An aspartate on one of the target's strands sits amid a cluster of polar binder side chains, with target helices offering greasier surfaces elsewhere in the site. The target is a VWA domain-containing protein from Halieaceae, possibly a single domain of it, and the binder is a helical, 91-residue minibinder.

Target sequence: MPYPLKPRGSSQEVAQFLRQHQEISRVVKEQQRLLFAIDATASRQPTWDMACTLTHSLLQVTDGMPQLALKLCFYRGFDEFKQTDWLTDATVLHRSMSKVTCLGGQTQIRRTLRYALKQHTSAPIKGLLFIGDAIEEPAHELIELAGQCALRKLPLFLFQEGTNGQVSDIFLQMAKLSQGAYAQFDLNAPNKLRDLLAAIAAFASGGYSALERRSDSASKLLLQQMNR

Starting binder: NSSADLNIAIYRLFERAAEIVRAGSLGPDEALEQVLEDFAAERRREAEEEGRFEDADDRQSAESQLERRLANQRSRQELKDLFRAFLEEIQ

The predicted pose of the binder on its target:
């Protein structure tokens, strides 16, 4: 049955969008994006589960601060690399993370860095936050990609679980080169990871001034490395 | 979740299309259609190559809502009409 022709785009929707376009423009200019990547290989389930409990530290709602959008990436198994859409709601992030089971496989940090560069080229992001404990790729390739991140002003925030010296040397070089930050954590001191995540979220949302207003030791550690 | 997130995503596409119009290479409808096609192609590429994470609640994301609008010809035409009105408003 043919229906009467209706105007395309409701008059109310068009008028509302146009009335609000200055506010939309302001929000677009102020909304910030952060890429959040985690190694989800087999031994990592306890770390994954801990990060899942910390989603509100990543997507805090604070009056007067710009909105943060976060894209979750993870790798597991032989060749699985997955990502979500951009998320602004901590409950949605938590639900997405809770569905993931870690699976054995090699690290895919190279692929993660290439994805971050692609996302940054498409629309600027405030950084890549990566959580892991191992590096199986050739170090020179990761350092070269960190150099590409530096050229594009894409800081790397590399949080290492544990204290493996070769991993820490490589992550520290990558963080320094990209003008990001490096930190170690372990699951016996979960407050450190929480504070690190909250500090990066504050930086991503409100820049250096938001991070500078924080008084916790994680924020100070990051600021010492990120000074420009 | 919100219509605000969808409006932000639409606004970003409109900014890209407006740049194409200002460069003089395409008219308004063609410029927006190119931007919409680029968005849809990137969504397909991510689903095929990088593996978009399946989650029923991700259907509420601005990208998923926009993707559903682009699958409907009426909704695509509504975006074109809105973009032309947007161009008039910003100049």
């Amino acid at each position: 049955m043919p229906y009467p022709l209706k105007p395309r785009g409701s008059s109310q929707e068009v008028a509302q969008f146009l009335r609000q376009h200055q506010e939309i423009s302001r929000v677009v200019k102020e909304q910030q994006r952060l890429l959040f990547a985690i190694d989800a290989t087999a031994s990592r389930q306890p770390t994954w589960d801990m990060a899942c409990t910390l989603t509100h530290s990543l997507l805090q709602v604070t009056d007067g601060m710009p909105q943060l959008a976060l894209k979750l990436c993870f790798y597991r198994g032989f060749d699985e690399f997955k990502q979500t859409d951009w998320l602004t709601d901590a409950t949605v992030l938590h639900r997405s993370m809770s569905k993931v089971t870690c699976l054995g496989g090699q690290t895919q940090i190279r692929r993660t860095l290439r994805y971050a560069l692609k996302q940054h080229t498409s629309a600027p992001i405030k950084g890549l936050l990566f959580i892991g404990d191992a590096i199986e790729e050739p170090a020179h390739e990761l350092i070269e990609l960190a150099g590409q991140c530096a050229l594009r002003k894409l800081p790397l925030f590399l949080f290492q679980e544990g204290t493996n010296g070769q991993v820490s040397d490589i992550f520290l070089q990558m963080a320094k080169l990209s003008q990001g930050a490096y930190a170690q954590f372990d699951l016996n001191a979960p407050n450190k990871l929480r504070d690190l995540l909250a500090a990066i979220a504050a930086f991503a949302s409100g820049g250096y001034s938001a991070l500078e207003r924080r008084s916790d030791s994680a924020s100070k550690l990051l600021l010492q490395q990120m000074n420009r | 979740n919100s219509s605000a997130d969808l409006n932000i995503a639409i606004y970003r596409l409109f900014e890209r299309a407006a740049e194409i119009v200002r460069a003089g290479s395409l008219g308004p409808d063609e410029a927006l259609e190119q931007v919409l096609e680029d968005f849809a192609a990137e969504r397909r590429r991510e689903a095929e190559e990088e593996g978009r994470f399946e989650d029923a609640d991700d259907r509420q994301s601005a990208e998923s809502q926009l993707e559903r609008r682009l699958a409907n010809q009426r909704s695509r035409q509504e975006l074109k009409d809105l973009f032309r009105a947007f161009l008039e408003e910003i100049q």

Every structure here is a prediction, and every effect on binding is computed from those structures rather than measured. Each round places mutations in the parent, the best binder so far.

## Round 1

What do Glu50→Leu, Ala56→Tyr and Phe86→Tyr do together? They are predicted to be damaging. In the parent, Glu50 forms a salt bridge with target Arg111, while Ala56 grazes target Lys99 and Phe86 grazes target Phe17 and Leu18. The variant cannot be placed reliably, so the cause stays open and the parent stands.

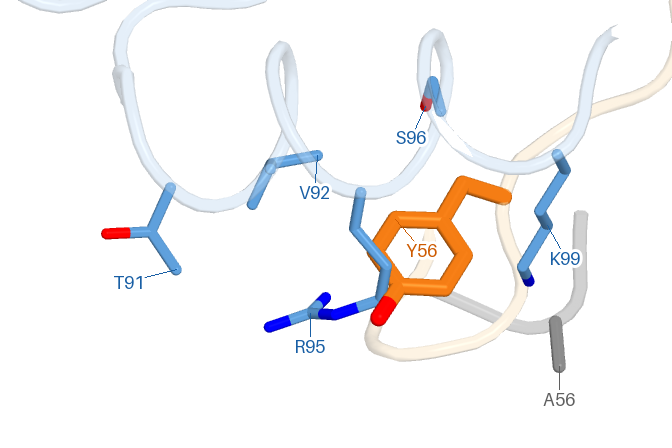
Ala56→Tyr, overlaid on the parent's pose near target Arg95, Ser96 and Lys99, with the old side chain gray, the new one orange and target residues blue. Dashes in these pictures mark polar contacts in a single prediction; the text follows the consensus of the predictions, so the two can differ.

## Round 2

How does the binder fare with Arg12→Trp and Asp57→Asn? Computed binding goes down, and both are dropped. Arg12 lies against target Val28 and hydrogen-bonds to Gln31, despite the like charge of nearby Arg33. Asp57 pairs with target Arg95. Losing these polar links may matter, but the variant's position is too uncertain to tell.

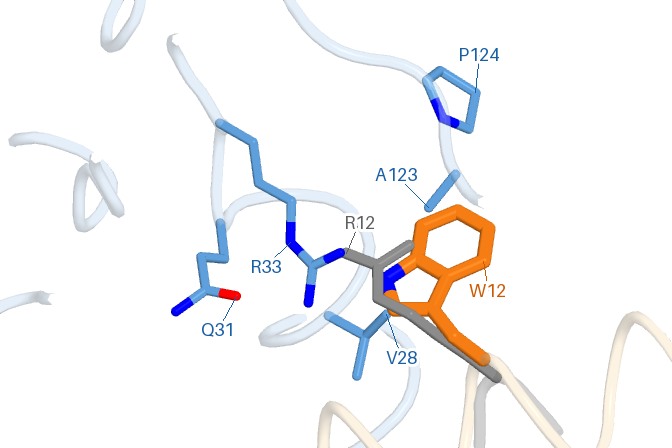
Arg12→Trp beside target Val28, Gln31 and Arg33.

## Round 3

What follows from Glu46→Met and Ala85→Val? The variant is predicted to bind more weakly and is discarded. Glu46, on the second helix, only brushes the target around Gln83 and Tyr115, and Ala85, on the fifth, only brushes target Leu18. No dependable pose emerges, and such faint contacts do not explain the loss.

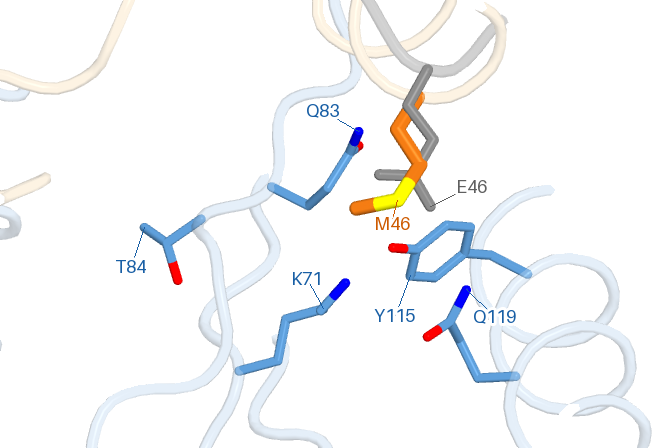
Glu46→Met, overlaid on the parent's pose near target Gln83, Tyr115 and Gln119.

## Round 4

What happens with Glu50→Lys and Phe53→Leu? The pair is predicted to be tolerated, with no gain to displace the parent. Like phenylalanine, leucine at loop position 53 rests on target Phe74, Thr84, Ser96 and Val100 and keeps a backbone hydrogen bond to Gln83. Lys50 gives up the salt bridge to target Arg111 for a backbone hydrogen bond with Lys82, suggesting that the bridge is dispensable.

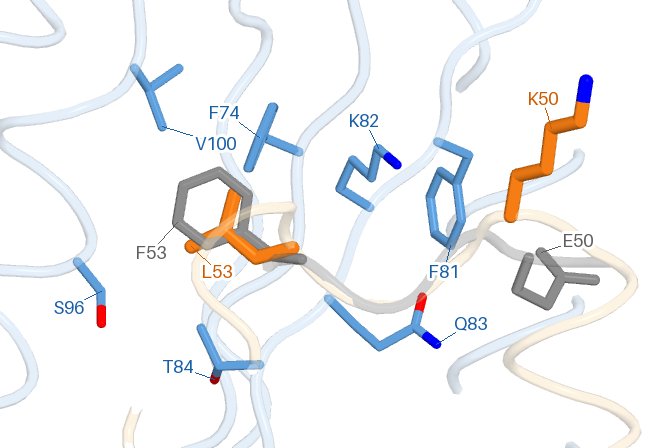
Phe53→Leu and Glu50→Lys with target Phe74, Lys82, Gln83 and Val100.

## Round 5

How do Glu50→Leu and Asp81→Gln compare with the parent? Computed binding goes down, so neither is kept. Asp81 has no stable target contact, and the variant has no trustworthy pose. Leu50 also appears in round 1, which makes it a suspect, but lysine's result there argues against blaming the lost salt bridge alone.

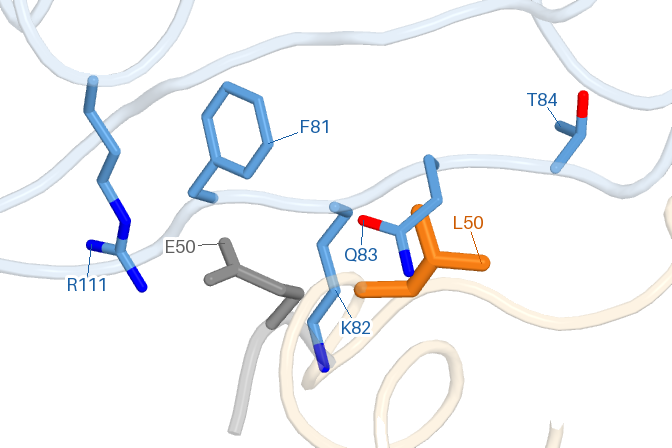
Glu50→Leu, overlaid on the parent's pose near target Phe81, Lys82 and Arg111.

## Round 6

What comes of Ile8→Val and Phe53→Trp? The combination is predicted to be advantageous and becomes the parent. Val8 preserves the first helix's packing on target Val27 and Val28. Trp53 keeps phenylalanine's contacts and also reaches target Lys82 and Lys99, whose long aliphatic stems suit a broad ring. That is the likelier source of the gain, though it is not isolated. Meanwhile, binder Glu50 pairs with target Lys118, and binder Asp58 hydrogen-bonds to the backbone of target Asp85.

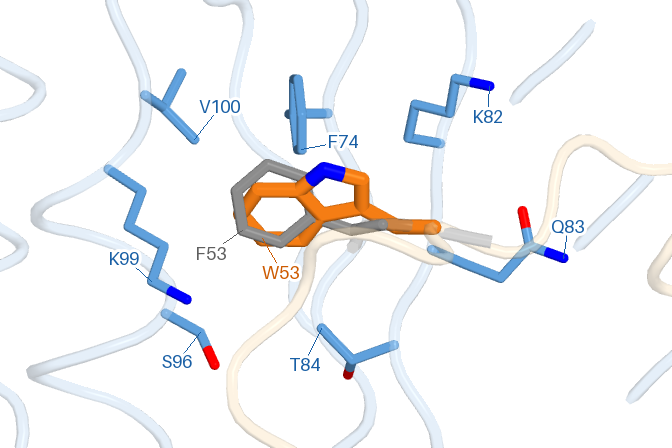
Phe53→Trp among target Phe74, Lys82, Lys99 and Val100.

## Round 7

What is the effect of Trp53→Asp, Asp58→Asn and Ala85→Arg? This variant is predicted to bind more weakly and is set aside. Asp53 still touches target Phe74 and Lys82 but loses Thr84, Ser96, Lys99 and Val100. A short, charged side chain probably suits this partly greasy patch poorly. Asn58 keeps its hydrogen bond while removing a like-charge pairing with target Asp85, and Arg85 touches target Leu18 as alanine does.

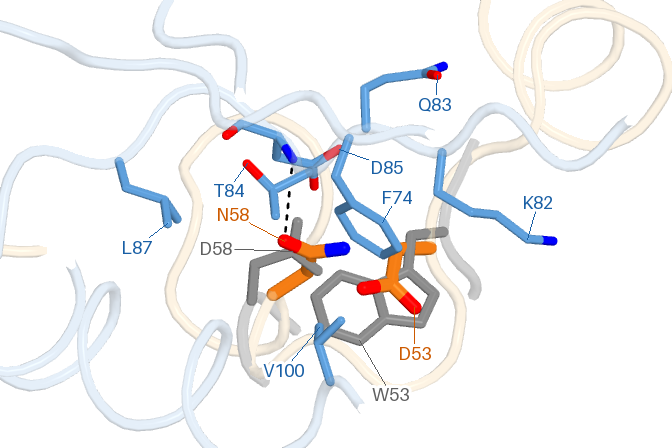
Trp53→Asp and Asp58→Asn with target Phe74, Lys82, Asp85 and Val100.

## Round 8

Where do Glu49→Gly and Gly51→Ile lead? Computed binding goes down sharply, leaving the parent in place. Glu49 has no lasting target contact, but Gly51 makes a backbone hydrogen bond with target Gln83. Branched isoleucine could distort that loop, and glycine at 49 could loosen the preceding helix. Without a reliable pose, both ideas remain guesses.

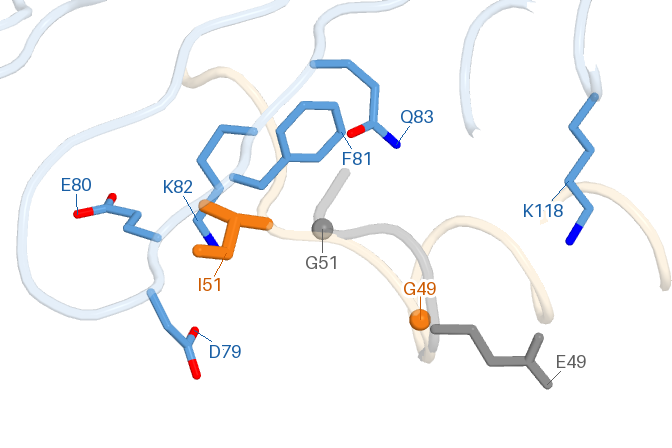
Gly51→Ile and Glu49→Gly, overlaid on the parent's pose near target Phe81, Lys82 and Gln83.

## Round 9

What about Arg12→Gly, Glu49→Asp and Leu82→Gln? They are predicted to be severely damaging and are rejected. The parent's Leu82 nestles against target Val14, Phe17 and Leu18, a hydrophobic surface that polar glutamine should suit less well. Glycine also removes the side chain that reaches target Val28 and Gln31. The variant's placement is uncertain, so the blame cannot be divided.

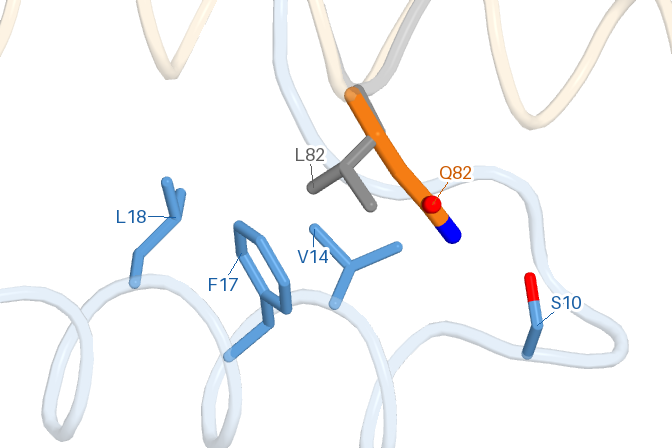
Leu82→Gln, overlaid on the parent's pose near target Val14, Phe17 and Leu18.

## Round 10

How do Asp5→Glu and Trp53→Met fare? Computed binding goes down, and the parent stays. Glu5 retains the hydrogen bond to target Thr88 but no longer lies against it. Met53 holds target Phe74, Thr84 and Ser96 while losing Lys82, Lys99 and Val100, and binder Asp58 lets go of target Asp85. A slender chain plausibly covers this patch less well than tryptophan.

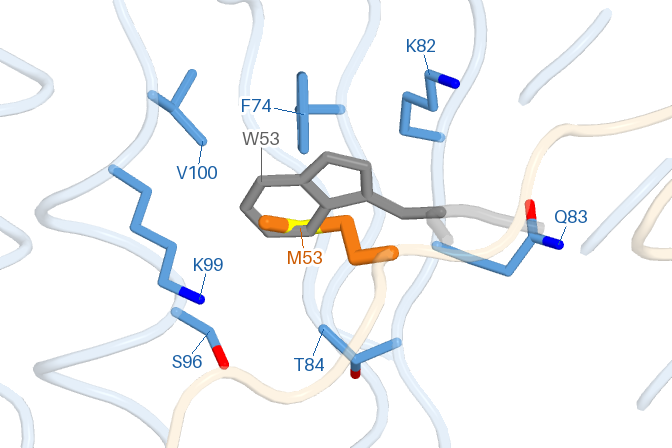
Trp53→Met with target Phe74, Thr84, Ser96 and Val100.

## Round 11

What do Phe14→Met and Glu50→Tyr bring? They are predicted to be tolerated, leaving binding about level and the parent unchanged. Met14 loses phenylalanine's contact with target Phe17. Tyr50 trades the salt bridge to target Lys118 for packing on Phe81, Arg111 and Tyr115, while binder Glu49 takes over the bridge. Gains and losses may cancel.

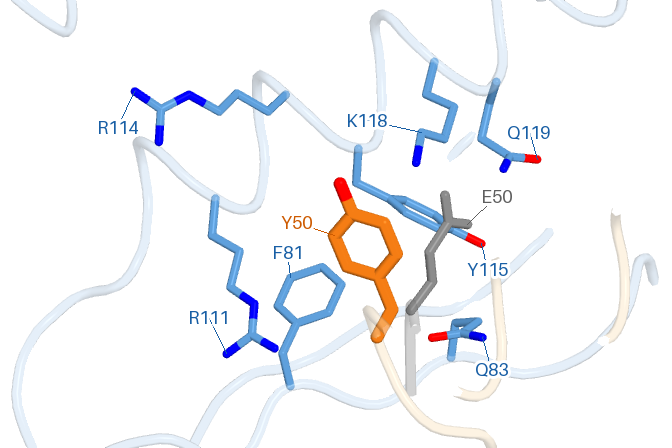
Glu50→Tyr beside target Phe81, Arg111, Tyr115 and Lys118.

## Round 12

What results from Ile10→Met and Tyr11→His? The binder is predicted to bind more weakly, so both are dropped. His11 still lies on target Ile24, Ser25 and Val28, but its hydrogen bond moves from Ser25 to His21. Both new side chains miss target Phe17, which their predecessors touch. Uncovering that aromatic ring is a plausible cost.

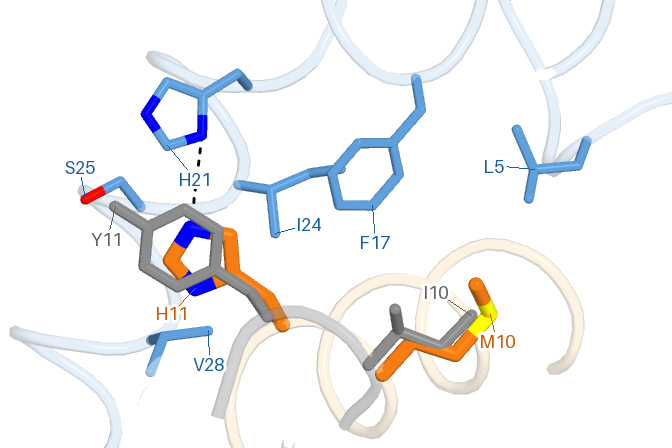
Tyr11→His and Ile10→Met with target Phe17, His21, Ile24 and Ser25.

## Round 13

How does the binder respond to Ser61→Lys, Glu63→Met and Glu88→Val? Computed binding goes down steeply, and the parent is retained. Ser61 hydrogen-bonds to target Asp85, Glu63 lies against target Asp85 and Trp86, and Glu88 makes no consistent contact. Lysine offers a complementary charge but may be too long for serine's place. No credible pose is available to check this.

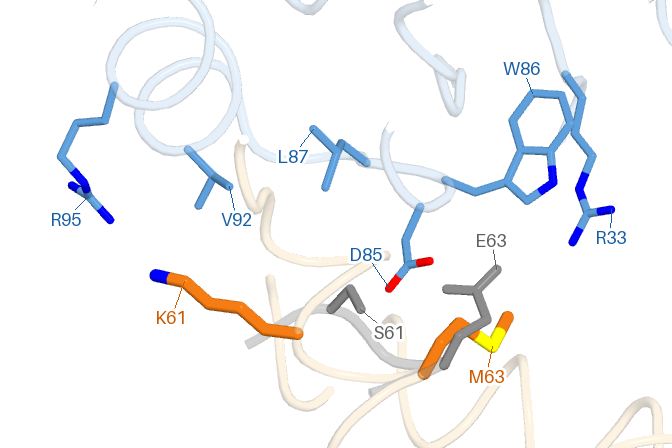
Glu63→Met and Ser61→Lys, overlaid on the parent's pose near target Asp85 and Trp86.

## Round 14

What happens with Arg74→Glu and Ser75→Gly? The pair is predicted to be advantageous and is carried forward. Neither fifth-helix position holds a steady contact with the target, before or after. Elsewhere, binder Arg52 pairs with target Asp85, binder Glu54 pairs with target Lys82, and binder Ala56 settles on target Thr84. The effect appears indirect, and the contacts do not show how it arises.

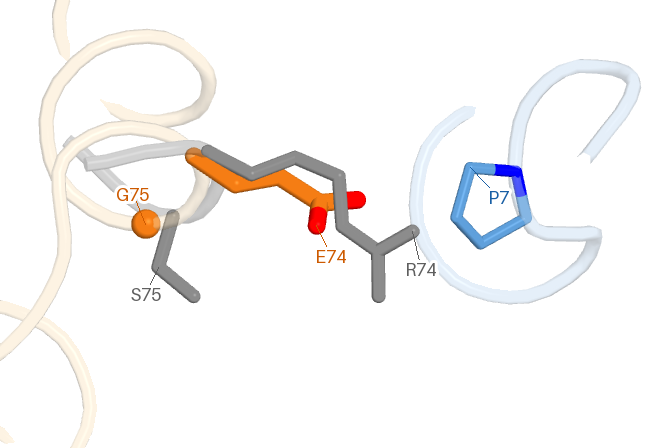
Arg74→Glu and Ser75→Gly, shown with target Pro7.

## Round 15

What is the outcome of Trp53→Phe, Asp58→Leu and Glu63→Leu? Computed binding holds roughly steady, so the parent remains. Leu58 leaves target Asp85 to rest on Thr84, Leu87 and Ser96, and Leu63 touches that aspartate without opposing its charge. However, Phe53 keeps side-chain packing only with target Phe74 and Val100. Reduced repulsion may be offset by the smaller ring's lost coverage.

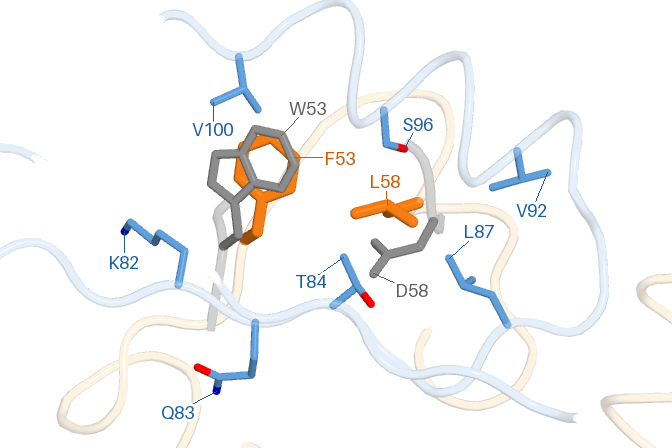
Trp53→Phe and Asp58→Leu with target Thr84, Leu87, Ser96 and Val100.

## Round 16

Where do Tyr11→Ile, Trp53→Tyr and Glu54→Leu leave the binder? It is predicted to bind far more weakly, and none is kept. The mutations remove Tyr11's ring and its hydrogen bond to target Ser25, shrink the ring beside target Phe74, and eliminate Glu54's charge pairing with target Lys82. Disturbing separate patches at once may be too much, though no reliable pose confirms it.

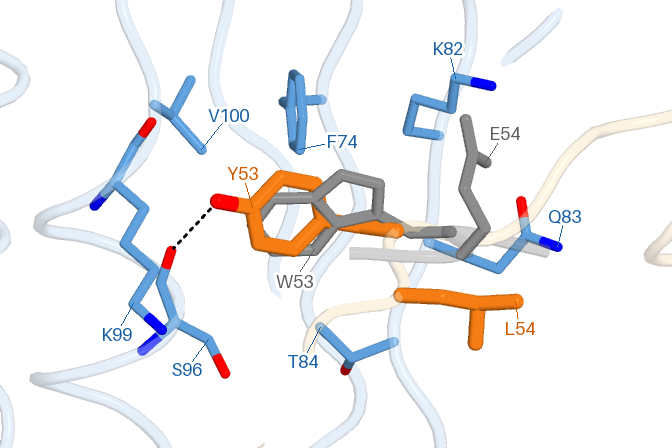
Trp53→Tyr and Glu54→Leu near target Phe74, Lys82 and Lys99.

## Round 17

What do Asp58→Leu, Glu63→Gln and Ile90→Val do? Computed binding goes up markedly, making this the new parent. Acids at 58 and 63 no longer crowd target Asp85. Leu58 lies on target Thr84, Leu87 and Ser96, while Gln63 hydrogen-bonds to the backbone of target Trp86. Val90 sits against target His21, which isoleucine only grazes, and binder Asp55 gains a salt bridge to target Lys99. Round 15 also has Leu58, so retaining Trp53 or adding Gln63 or Val90 probably contributes.

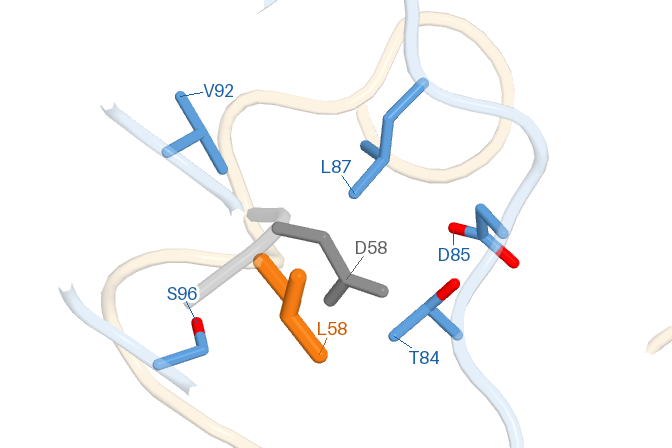
Asp58→Leu among target Thr84, Asp85, Leu87 and Ser96.

## Round 18

How do Val8→Ala, Tyr11→Leu and Trp53→Leu fare? They are predicted to be heavily damaging and are discarded. Ala8 only skims target Ile24 and Val28. Leu11 keeps tyrosine's packing partners but loses the hydrogen bond to target Ser25. Leu53 retains target Phe74 and Lys82 but loses Thr84, Ser96 and Val100. Leucine keeps those contacts in round 4, so its fit seems to depend on the surrounding design.

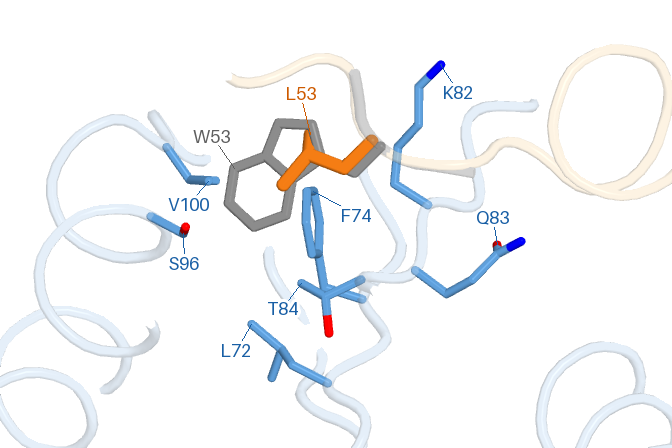
Trp53→Leu with target Phe74, Lys82, Thr84 and Val100.

## The resulting design

The best design comes from round 17 and carries Ile8→Val, Phe53→Trp, Asp58→Leu, Glu63→Gln, Arg74→Glu, Ser75→Gly and Ile90→Val. It is predicted to bind far more tightly than the starting binder, with a confidently modelled interface.

Final binder: NSSADLNVAIYRLFERAAEIVRAGSLGPDEALEQVLEDFAAERRREAEEEGRWEDADLRQSAQSQLERRLANQEGRQELKDLFRAFLEEVQ

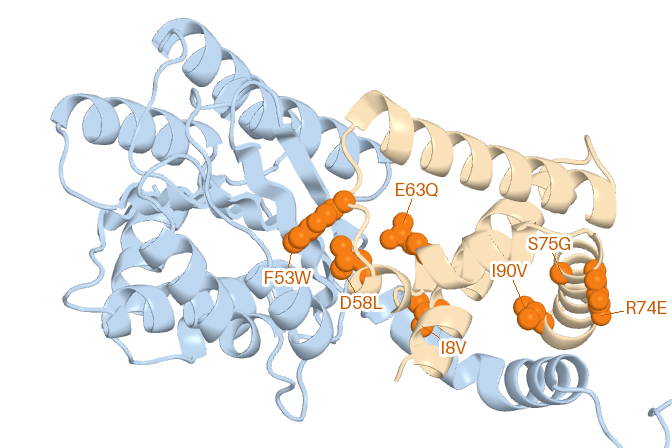
The final complex, with the target pale blue, the binder pale orange and side chains that differ from the start as orange spheres.

## What the target wants

Along the target helix bearing Phe17, Ile24 and Val28, the predictions favor hydrophobic cover from binder Val8, Ile10, Tyr11, Phe14 and Leu82, with Tyr11 also hydrogen-bonding to target Ser25. Beside target Phe74 and Val100, they favor a broad tryptophan at 53, in a loop where it and Gly51 make backbone hydrogen bonds to target Gln83. Around target Asp85, they favor neutral polar partners such as Ser61, Gln63 and Ser64, a salt bridge from Arg43, and leucine at 58 reaching target Leu87. Position 50 is more permissive.

Because mutations always come in groups, these preferences are inferences. The predictions argue against acids at 58 and 63, a small charged residue at 53, bulk at 51, a polar residue at 82, and trimming the side chains that cover the target's helical face.